Shaping a nanobody against a Clostridium single-stranded DNA-binding protein

The surface this nanobody covers is a stretch of beta strands and adjoining loops on a single-stranded DNA-binding protein from Clostridium. Aromatic rings lie exposed there among polar and charged side chains. All structures here, and all verdicts on whether binding rises, falls or holds, are computed rather than measured.

Target sequence: MNKVYLIGRVTRDLELQHYGTSKRSYIQFTLAVNEYNSATKQDSTNFINVVAFDRKAEILSQYITKGHKLSIQGKIRTGSYFDKNNEKKYTVDIILDDFNFIDNKPNVI

Starting nanobody: QVQLQESGGGLVQAGGSLRLSCAASGSISYRFLLTWYRQAPGKQREWVATMINGYITDYASSVEGRFTLSRDNAKNTVYLQMNSLKPEDTAVYYCNLEINGADYWGQGTQVTVSS

A model of the two together, with the target as the first chain:
């Protein structure tokens, strides 16, 4: 099983992107997930990278702006690369399966 | 500046397999798109497959289940494994790298599938 559930805020305005000859839609963004750390008695923020495709990417780019609160579910994908100093860096992305708007841009309709 | 070199093309019988390589000179950042396109004589360039951030993959329906993208993280090389090849797969295969808003193209490698 590979499943992740997160609630957080979008950290910047979203930009819809495309690839391939059929111009499939995708979007990449960072979700700020706040937690209280009881051991240090301080709040902390985890910055989690998210990738979404197709209709979900289109909806996110149209309706979501910086600071918007989302509930997301998806799958973890990991990778690595070598940077300019030939040092191996590890990467994590969440592949979005579904999302819900939580609040903060109320729709009166 | 990034330069791309495709390799692994050749002549193969229908039903056979080939493995194409796209090797990048220089450092590649985490966020990139590497795309394989193909172009048969007299036809428009066709999208084949895309790798996002080195491990998220997507395929054209005509090749899904037969072609597989993979990456050698140590060598800045992306592979296209082509199985169950058909004469319709005959084309020049190009790799394209999009990184930091810039596009880089290889020179292409010929794949010929005989019936």
């Amino acid at each position: 099983m590979n499943k992740v559930y997160l609630i957080g805020r979008v950290t910047r305005d979203l930009e819809l992107q495309h690839y391939g000859t059929s111009k499939r839609s995708y979007i990449q963004f960072t979700l700020a997930v706040n937690e209280y750390n009881s051991a240090t008695k301080q709040d902390s923020t985890n910055f989690i990278n998210v990738v979404a495709f197709d209709r979900k990417a289109e909806i996110l780019s149209q309706y979501i702006t910086k600071g918007h609160k989302l509930s997301i579910q998806g799958k973890i994908r990991t990778g690595s690369y070598f940077d300019k100093n030939n040092e191996k860096k590890y990467t994590v992305d969440i592949i979005l399966d579904d999302f819900n708007f939580i609040d903060n841009k109320p729709n009166v309709i | 500046q990034v330069q791309l070199q495709e390799s692994g093309g050749g002549l193969v019988q229908a039903g056979g397999s080939l493995r194409l390589s796209c090797a990048a000179s220089g450092s590649i950042s985490y966020r990139f798109l590497l795309t394989w396109y193909r172009q048969a004589p007299g036809k428009q360039r066709e999208w084949v497959a895309t790798m996002i951030n080195g491990y998220i993959t997507d395929y054209a329906s005509s090749v899904e289940g037969r072609f597989t993208l993979s990456r050698d993280n140590a060598k800045n090389t992306v592979y296209l494994q082509m199985n169950s090849l058909k004469p319709e797969d005959t084309a020049v295969y190009y790799c394209n790298l999009e990184i930091n808003g810039a596009d880089y193209w290889g020179q292409g490698t010929q794949v010929t599938v005989s019936s």

Numbering runs sequentially along each chain, with no antibody scheme. The nanobody starts out using its first two binding loops, CDR1 and CDR2, and some framework. Each candidate makes substitutions in the template, the best nanobody so far.

1. Q: True or false: leucine 33 to glycine in CDR1, with glycine 54 to histidine in CDR2, would outperform the starting template? A: True, predicted binding improves. Position 33 gives up packing against target Tyr19 and Tyr26 and instead hydrogen-bonds to the latter through its backbone. Position 54, previously without a steady partner, now lays a ring against target Tyr81, and binder Ile52 reaches target Tyr26. Either substitution could be responsible, and both enter the template.

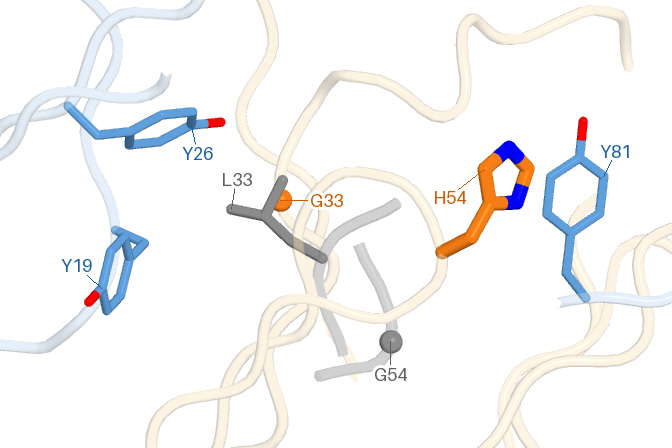
Leucine 33 to glycine and glycine 54 to histidine, with old side chains gray, new ones orange, and target Tyr19, Tyr26 and Tyr81 blue. The close-ups each come from a single predicted structure, whose polar contacts are dashed; only those that persist from model to model count as bonds in the text.

2. Q: Would you expect glycine 33 to leucine, with isoleucine 56 to tyrosine in CDR2, to help engagement? A: No, it should hinder it greatly, so the template stays. Binder Ile56 only grazes the patch around target Val51, Phe53 and Ile95, while Gly33 supplies the backbone bond to target Tyr26. The candidate cannot be placed reliably on the target, so no new contacts explain the drop.

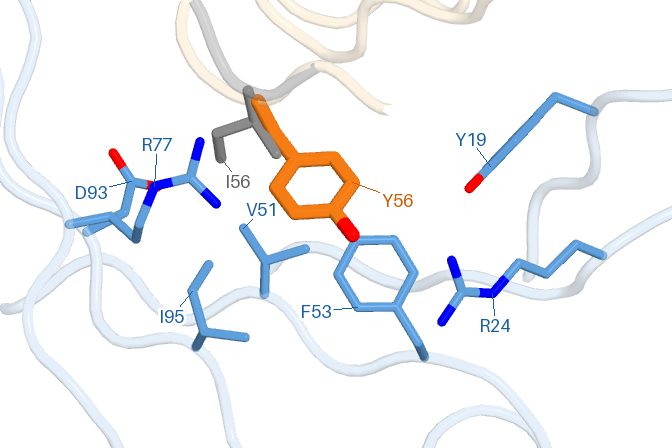
Isoleucine 56 to tyrosine, overlaid on the template's pose near target Val51, Phe53 and Ile95.

3. Q: Is it a gain, a loss or neutral to combine arginine 31 to asparagine, glycine 33 to leucine, histidine 54 to tyrosine and isoleucine 56 to phenylalanine? A: A large predicted loss. In the template, CDR1's Arg31 makes a backbone hydrogen bond to target Gln28, and His54 rests on target Tyr81. The candidate removes a charge and enlarges three residues, but its position is too uncertain to show which matters.

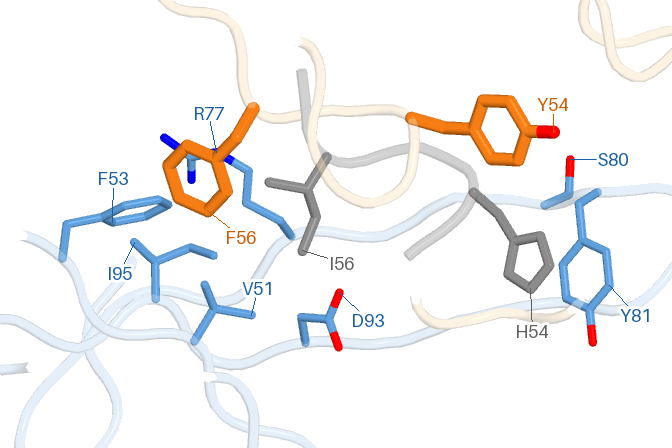
Isoleucine 56 to phenylalanine and histidine 54 to tyrosine, near target Phe53, Tyr81 and Ile95.

4. Q: True or false: tyrosine 30 to alanine with glycine 33 to leucine, both in CDR1, would outperform the template? A: False, it is predicted to fall far short. Binder Tyr30 merely brushes target Tyr81, and leucine at 33 packs against the target in the starting design. Neither fact accounts for the result, and no dependable complex emerges.

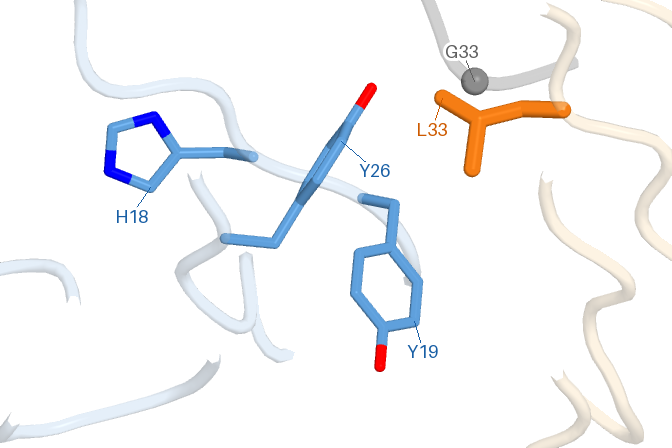
Glycine 33 to leucine, beside target His18, Tyr19 and Tyr26.

5. Q: Would you expect help from arginine 31 to glutamine, threonine 50 to tryptophan, tyrosine 55 to glutamate and asparagine 100 to serine? A: No, modelled engagement is far poorer. In the template's CDR2, Thr50 touches target Tyr19 and Tyr55 hydrogen-bonds to target Asp93; in CDR3, Asn100 meets target Glu15. A glutamate facing that aspartate could be repelled, though without a trustworthy pose this is only an inference.

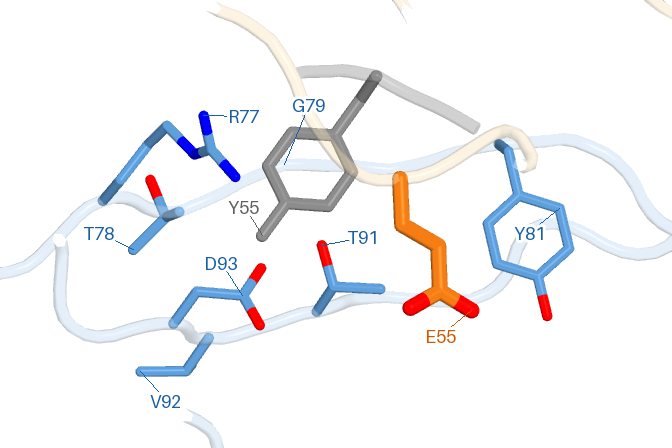
Tyrosine 55 to glutamate, near target Arg77, Thr78 and Asp93.

6. Q: Gain, loss or neutral: arginine 31 to histidine, isoleucine 52 to valine, tyrosine 55 to lysine and asparagine 100 to aspartate? A: A large computed loss. Lysine might seem a natural partner for target Asp93, but it sacrifices the tyrosine lying along target Thr78 and Gly79. Valine also trims binder Ile52, which sits among target Tyr19, Tyr26 and Phe53. The new arrangement is unresolved, and so is the cause.

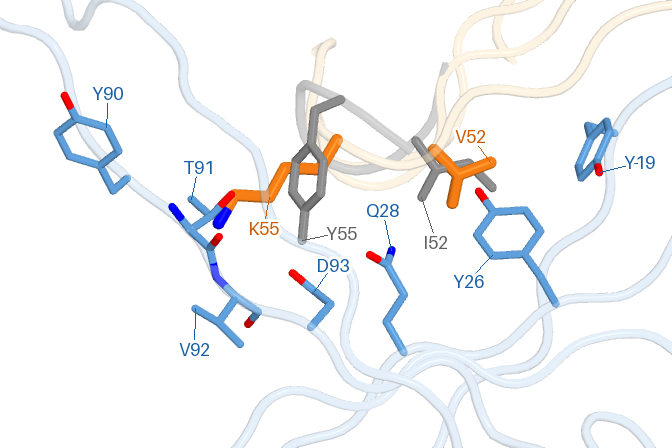
Tyrosine 55 to lysine and isoleucine 52 to valine, overlaid on the template's pose near target Tyr19, Tyr26 and Asp93.

7. Q: True or false: arginine 31 to serine, phenylalanine 32 to tyrosine, threonine 50 to arginine and aspartate 58 to arginine would beat the template? A: False, predicted binding is much weaker. Binder Phe32 leans on target Gln17, while CDR2's Asp58 hydrogen-bonds to target Tyr19 and forms a salt bridge with target Arg24. Two long arginines might crowd that tyrosine, but no reliable structure confirms it.

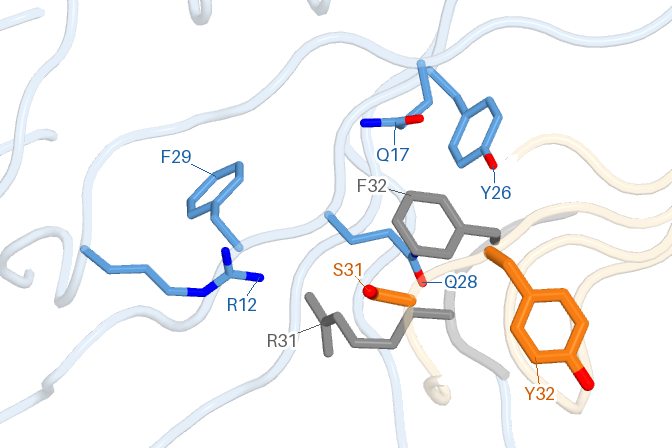
Arginine 31 to serine and phenylalanine 32 to tyrosine, overlaid on the template's pose near target Arg12, Gln17 and Gln28.

8. Q: Would you expect threonine 50 to valine with isoleucine 52 to tyrosine to help? A: No, it should hinder engagement. Both original side chains press against target Tyr19. Valine keeps threonine's shape without its hydroxyl, whereas tyrosine may be too bulky for a position already surrounded by target rings. The candidate's own contacts remain uncertain.

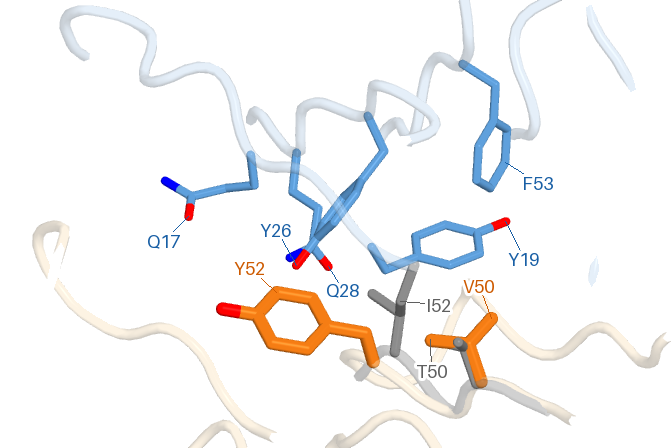
Isoleucine 52 to tyrosine and threonine 50 to valine, overlaid on the template's pose near target Tyr19, Tyr26 and Phe53.

9. Q: Is phenylalanine 32 to isoleucine with glutamate 98 to arginine a gain, a loss or neutral? A: A predicted loss. Glu98, in the template's CDR3, contacts target His18 and pairs with target Lys23. Reversing its charge plausibly turns attraction into repulsion, although the pose is doubtful and the ring against target Gln17 disappears too.

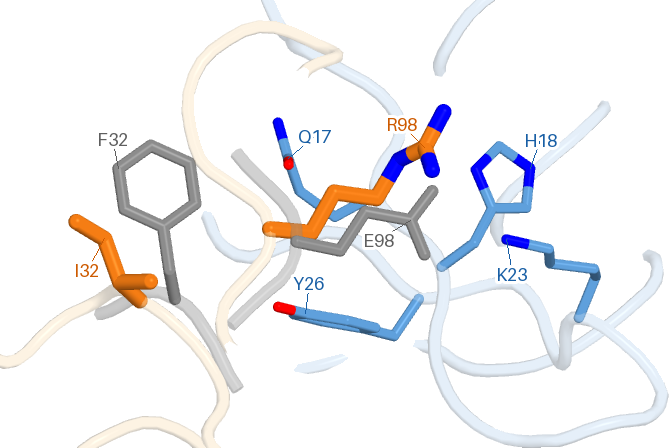
Glutamate 98 to arginine and phenylalanine 32 to isoleucine, overlaid on the template's pose near target Gln17, His18 and Lys23.

10. Q: True or false: isoleucine 52 to asparagine, aspartate 58 to glutamate, glutamate 98 to aspartate and aspartate 103 to asparagine would outperform the template? A: False, it is expected to bind far less well. Binder Asp103 has no steady partner, but the other two acids pair with target Arg24 and Lys23, and now change reach. Polar asparagine may also suit the aromatic surroundings poorly. No convincing pose is available to test these ideas.

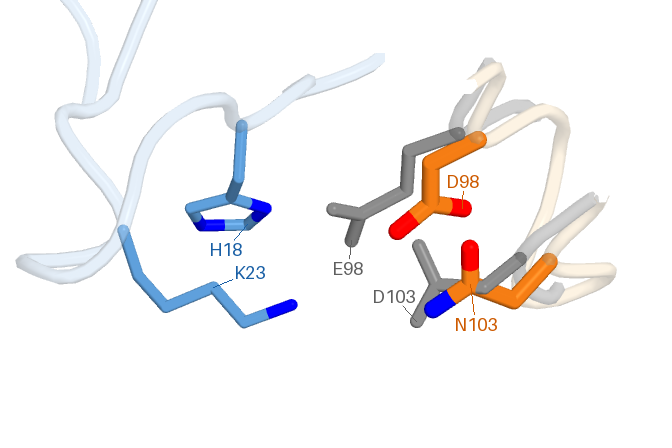
Glutamate 98 to aspartate and aspartate 103 to asparagine, overlaid on the template's pose near target His18 and Lys23.

11. Q: Would you expect arginine 31 to tyrosine with histidine 54 to tryptophan to help? A: No, computed engagement falls sharply. The candidate removes a positive charge near target Arg12 and offers target Tyr81 a larger ring. Both sound reasonable, yet the nanobody finds no well-defined placement, leaving the decline unexplained.

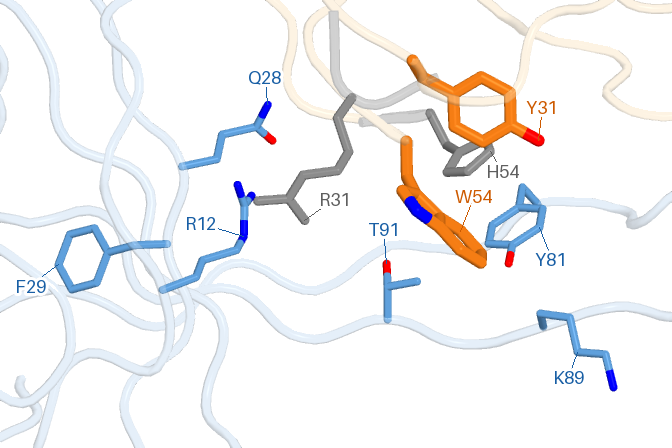
Arginine 31 to tyrosine and histidine 54 to tryptophan, overlaid on the template's pose near target Arg12, Gln28 and Tyr81.

12. Q: Gain, loss or neutral: phenylalanine 32 to tryptophan with isoleucine 52 to valine? A: About neutral in predicted binding, so candidate 1 remains the template. Tryptophan only skims target Gln17, where phenylalanine packs. Valine loses target Tyr19 but keeps the target's Tyr26 and Phe53, adding a backbone hydrogen bond to its Gln28. Binder Ser29 gains a bond to target Glu15 as binder Gly33 loses its own, so the trades appear to balance.

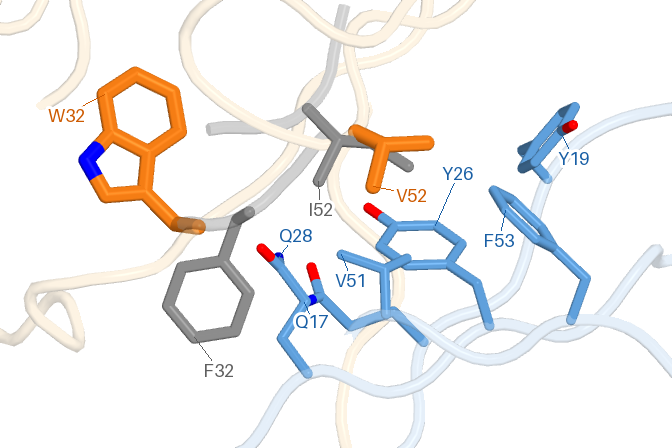
Isoleucine 52 to valine and phenylalanine 32 to tryptophan, near target Gln17, Tyr26, Gln28 and Phe53.

13. Q: True or false: tyrosine 30 to alanine, phenylalanine 32 to isoleucine, glycine 33 to leucine and isoleucine 56 to tyrosine would outperform the template? A: True, by a wide predicted margin, and all four enter the template. The nanobody shifts. Its Leu33 trades glycine's backbone bond for packing against target Tyr19 and Tyr26. Where contacts were glancing, its Ala30 settles on target Tyr81 and its Tyr56 on target Phe53. Its Ile32 leaves target Gln17, and its Arg31 now forms a salt bridge with target Asp93. Each substitution has appeared in a losing candidate, so the benefit probably depends on the combination and the altered pose.

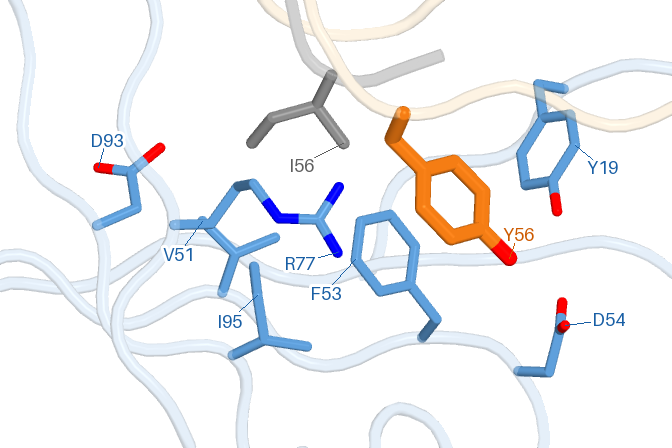
Isoleucine 56 to tyrosine, near target Tyr19, Val51, Phe53 and Ile95.

14. Q: Would you expect help from arginine 31 to proline, leucine 33 to threonine, tyrosine 55 to threonine and tyrosine 59 to tryptophan? A: No, modelled engagement suffers badly. The pose moves, and proline forfeits the salt bridge to target Asp93 and the hydrogen bond to target Gln28. Binder Thr33 and Thr55 hydrogen-bond to target Tyr26 and Asp93 but lose target Tyr19 and Ile95, respectively. Position 59 drops its faint touch on target Arg24. The polar contacts apparently cannot repay the lost packing and charge pairing.

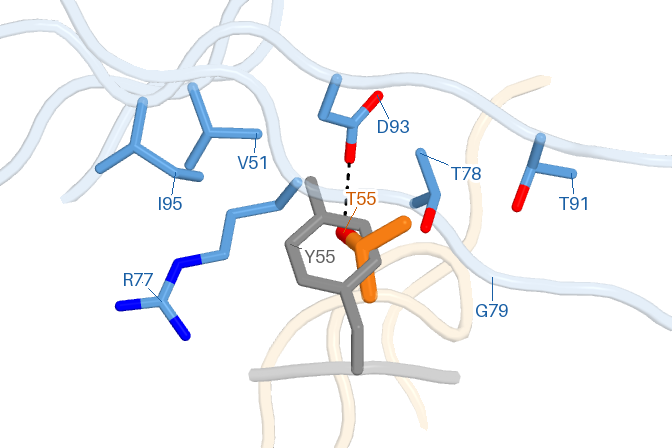
Tyrosine 55 to threonine, near target Arg77, Thr78, Asp93 and Ile95.

15. Q: Is tyrosine 56 to methionine with aspartate 58 to lysine a gain, a loss or neutral? A: Roughly neutral by prediction, so the template stays. Flexible methionine keeps target Phe53 and adds target Ile95. Lysine gives up the salt bridge to target Arg24 and the hydrogen bond to target Tyr19, but lies against the target's Tyr19 and Phe53. It also removes a like-charge encounter with target Asp54, which may help compensate.

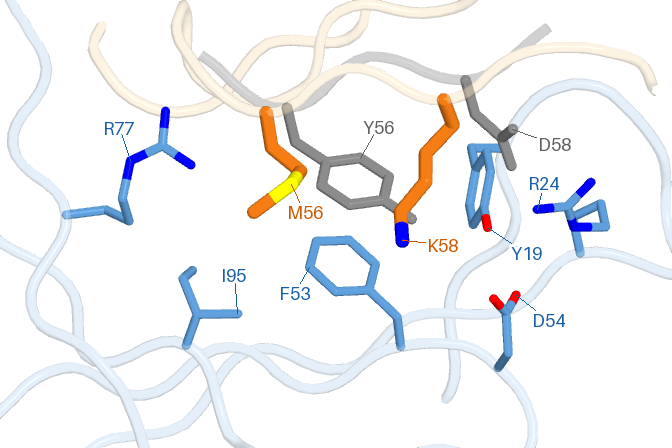
Aspartate 58 to lysine and tyrosine 56 to methionine, near target Tyr19, Arg24, Phe53 and Asp54.

16. Q: True or false: alanine 30 to tyrosine, tyrosine 56 to phenylalanine, asparagine 100 to aspartate and aspartate 103 to serine would outperform the template? A: False, the two are predicted to roughly tie, and the template is kept. Position 30 exchanges target Tyr81 for packing on target Thr91 and hydrogen bonds to the target's Asn49, Asp93 and Val92 backbone. Binder Phe56 meets target Tyr19 and Phe53, while neither CDR3 position makes steady contact before or after. Binder Leu33 loses target Tyr26, perhaps offsetting the additions.

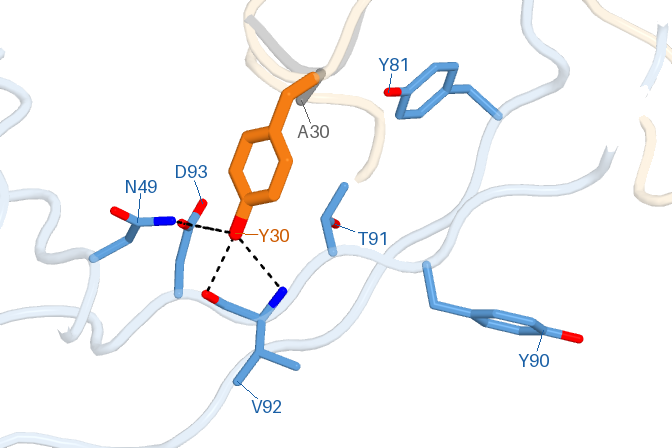
Alanine 30 to tyrosine, near target Asn49, Tyr81, Thr91 and Asp93.

The best design overall is candidate 13, predicted to bind far better than the start. Its net substitutions are tyrosine 30 to alanine, phenylalanine 32 to isoleucine, glycine 54 to histidine and isoleucine 56 to tyrosine.

Final nanobody: QVQLQESGGGLVQAGGSLRLSCAASGSISARILLTWYRQAPGKQREWVATMINHYYTDYASSVEGRFTLSRDNAKNTVYLQMNSLKPEDTAVYYCNLEINGADYWGQGTQVTVSS

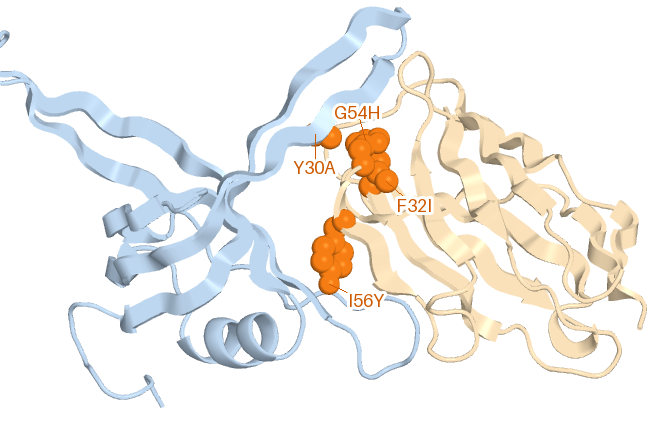
The whole final complex, with the target pale blue, the binder pale orange and side chains that differ from the start as orange spheres.

The predictions favor a binder that covers the target's exposed rings. Binder Leu33, Trp47, Thr50 and Ile52 gather around target Tyr19, with the leucine and isoleucine also reaching target Tyr26, while binder Ile28, Ala30 and His54 cover target Tyr81. Position 52 suits a branched hydrophobic residue, isoleucine or valine. Position 56 suits a sizeable side chain against target Phe53, with tyrosine, phenylalanine and methionine comparable in the combinations tried.

They also favor polar anchors: binder Arg31 and Tyr55 at target Asp93, binder Asn53 at target Gln28, and framework Arg71 and Asn76 at target Ser80 and Phe82. Binder positions 30 and 58 appear more forgiving. The changes to avoid are replacing binder Arg31, Thr50 or Tyr55, altering Glu98, or making position 52 polar or bulky. Every such candidate loses predicted binding, though always alongside other substitutions, so these cautions are best judged within the whole combination.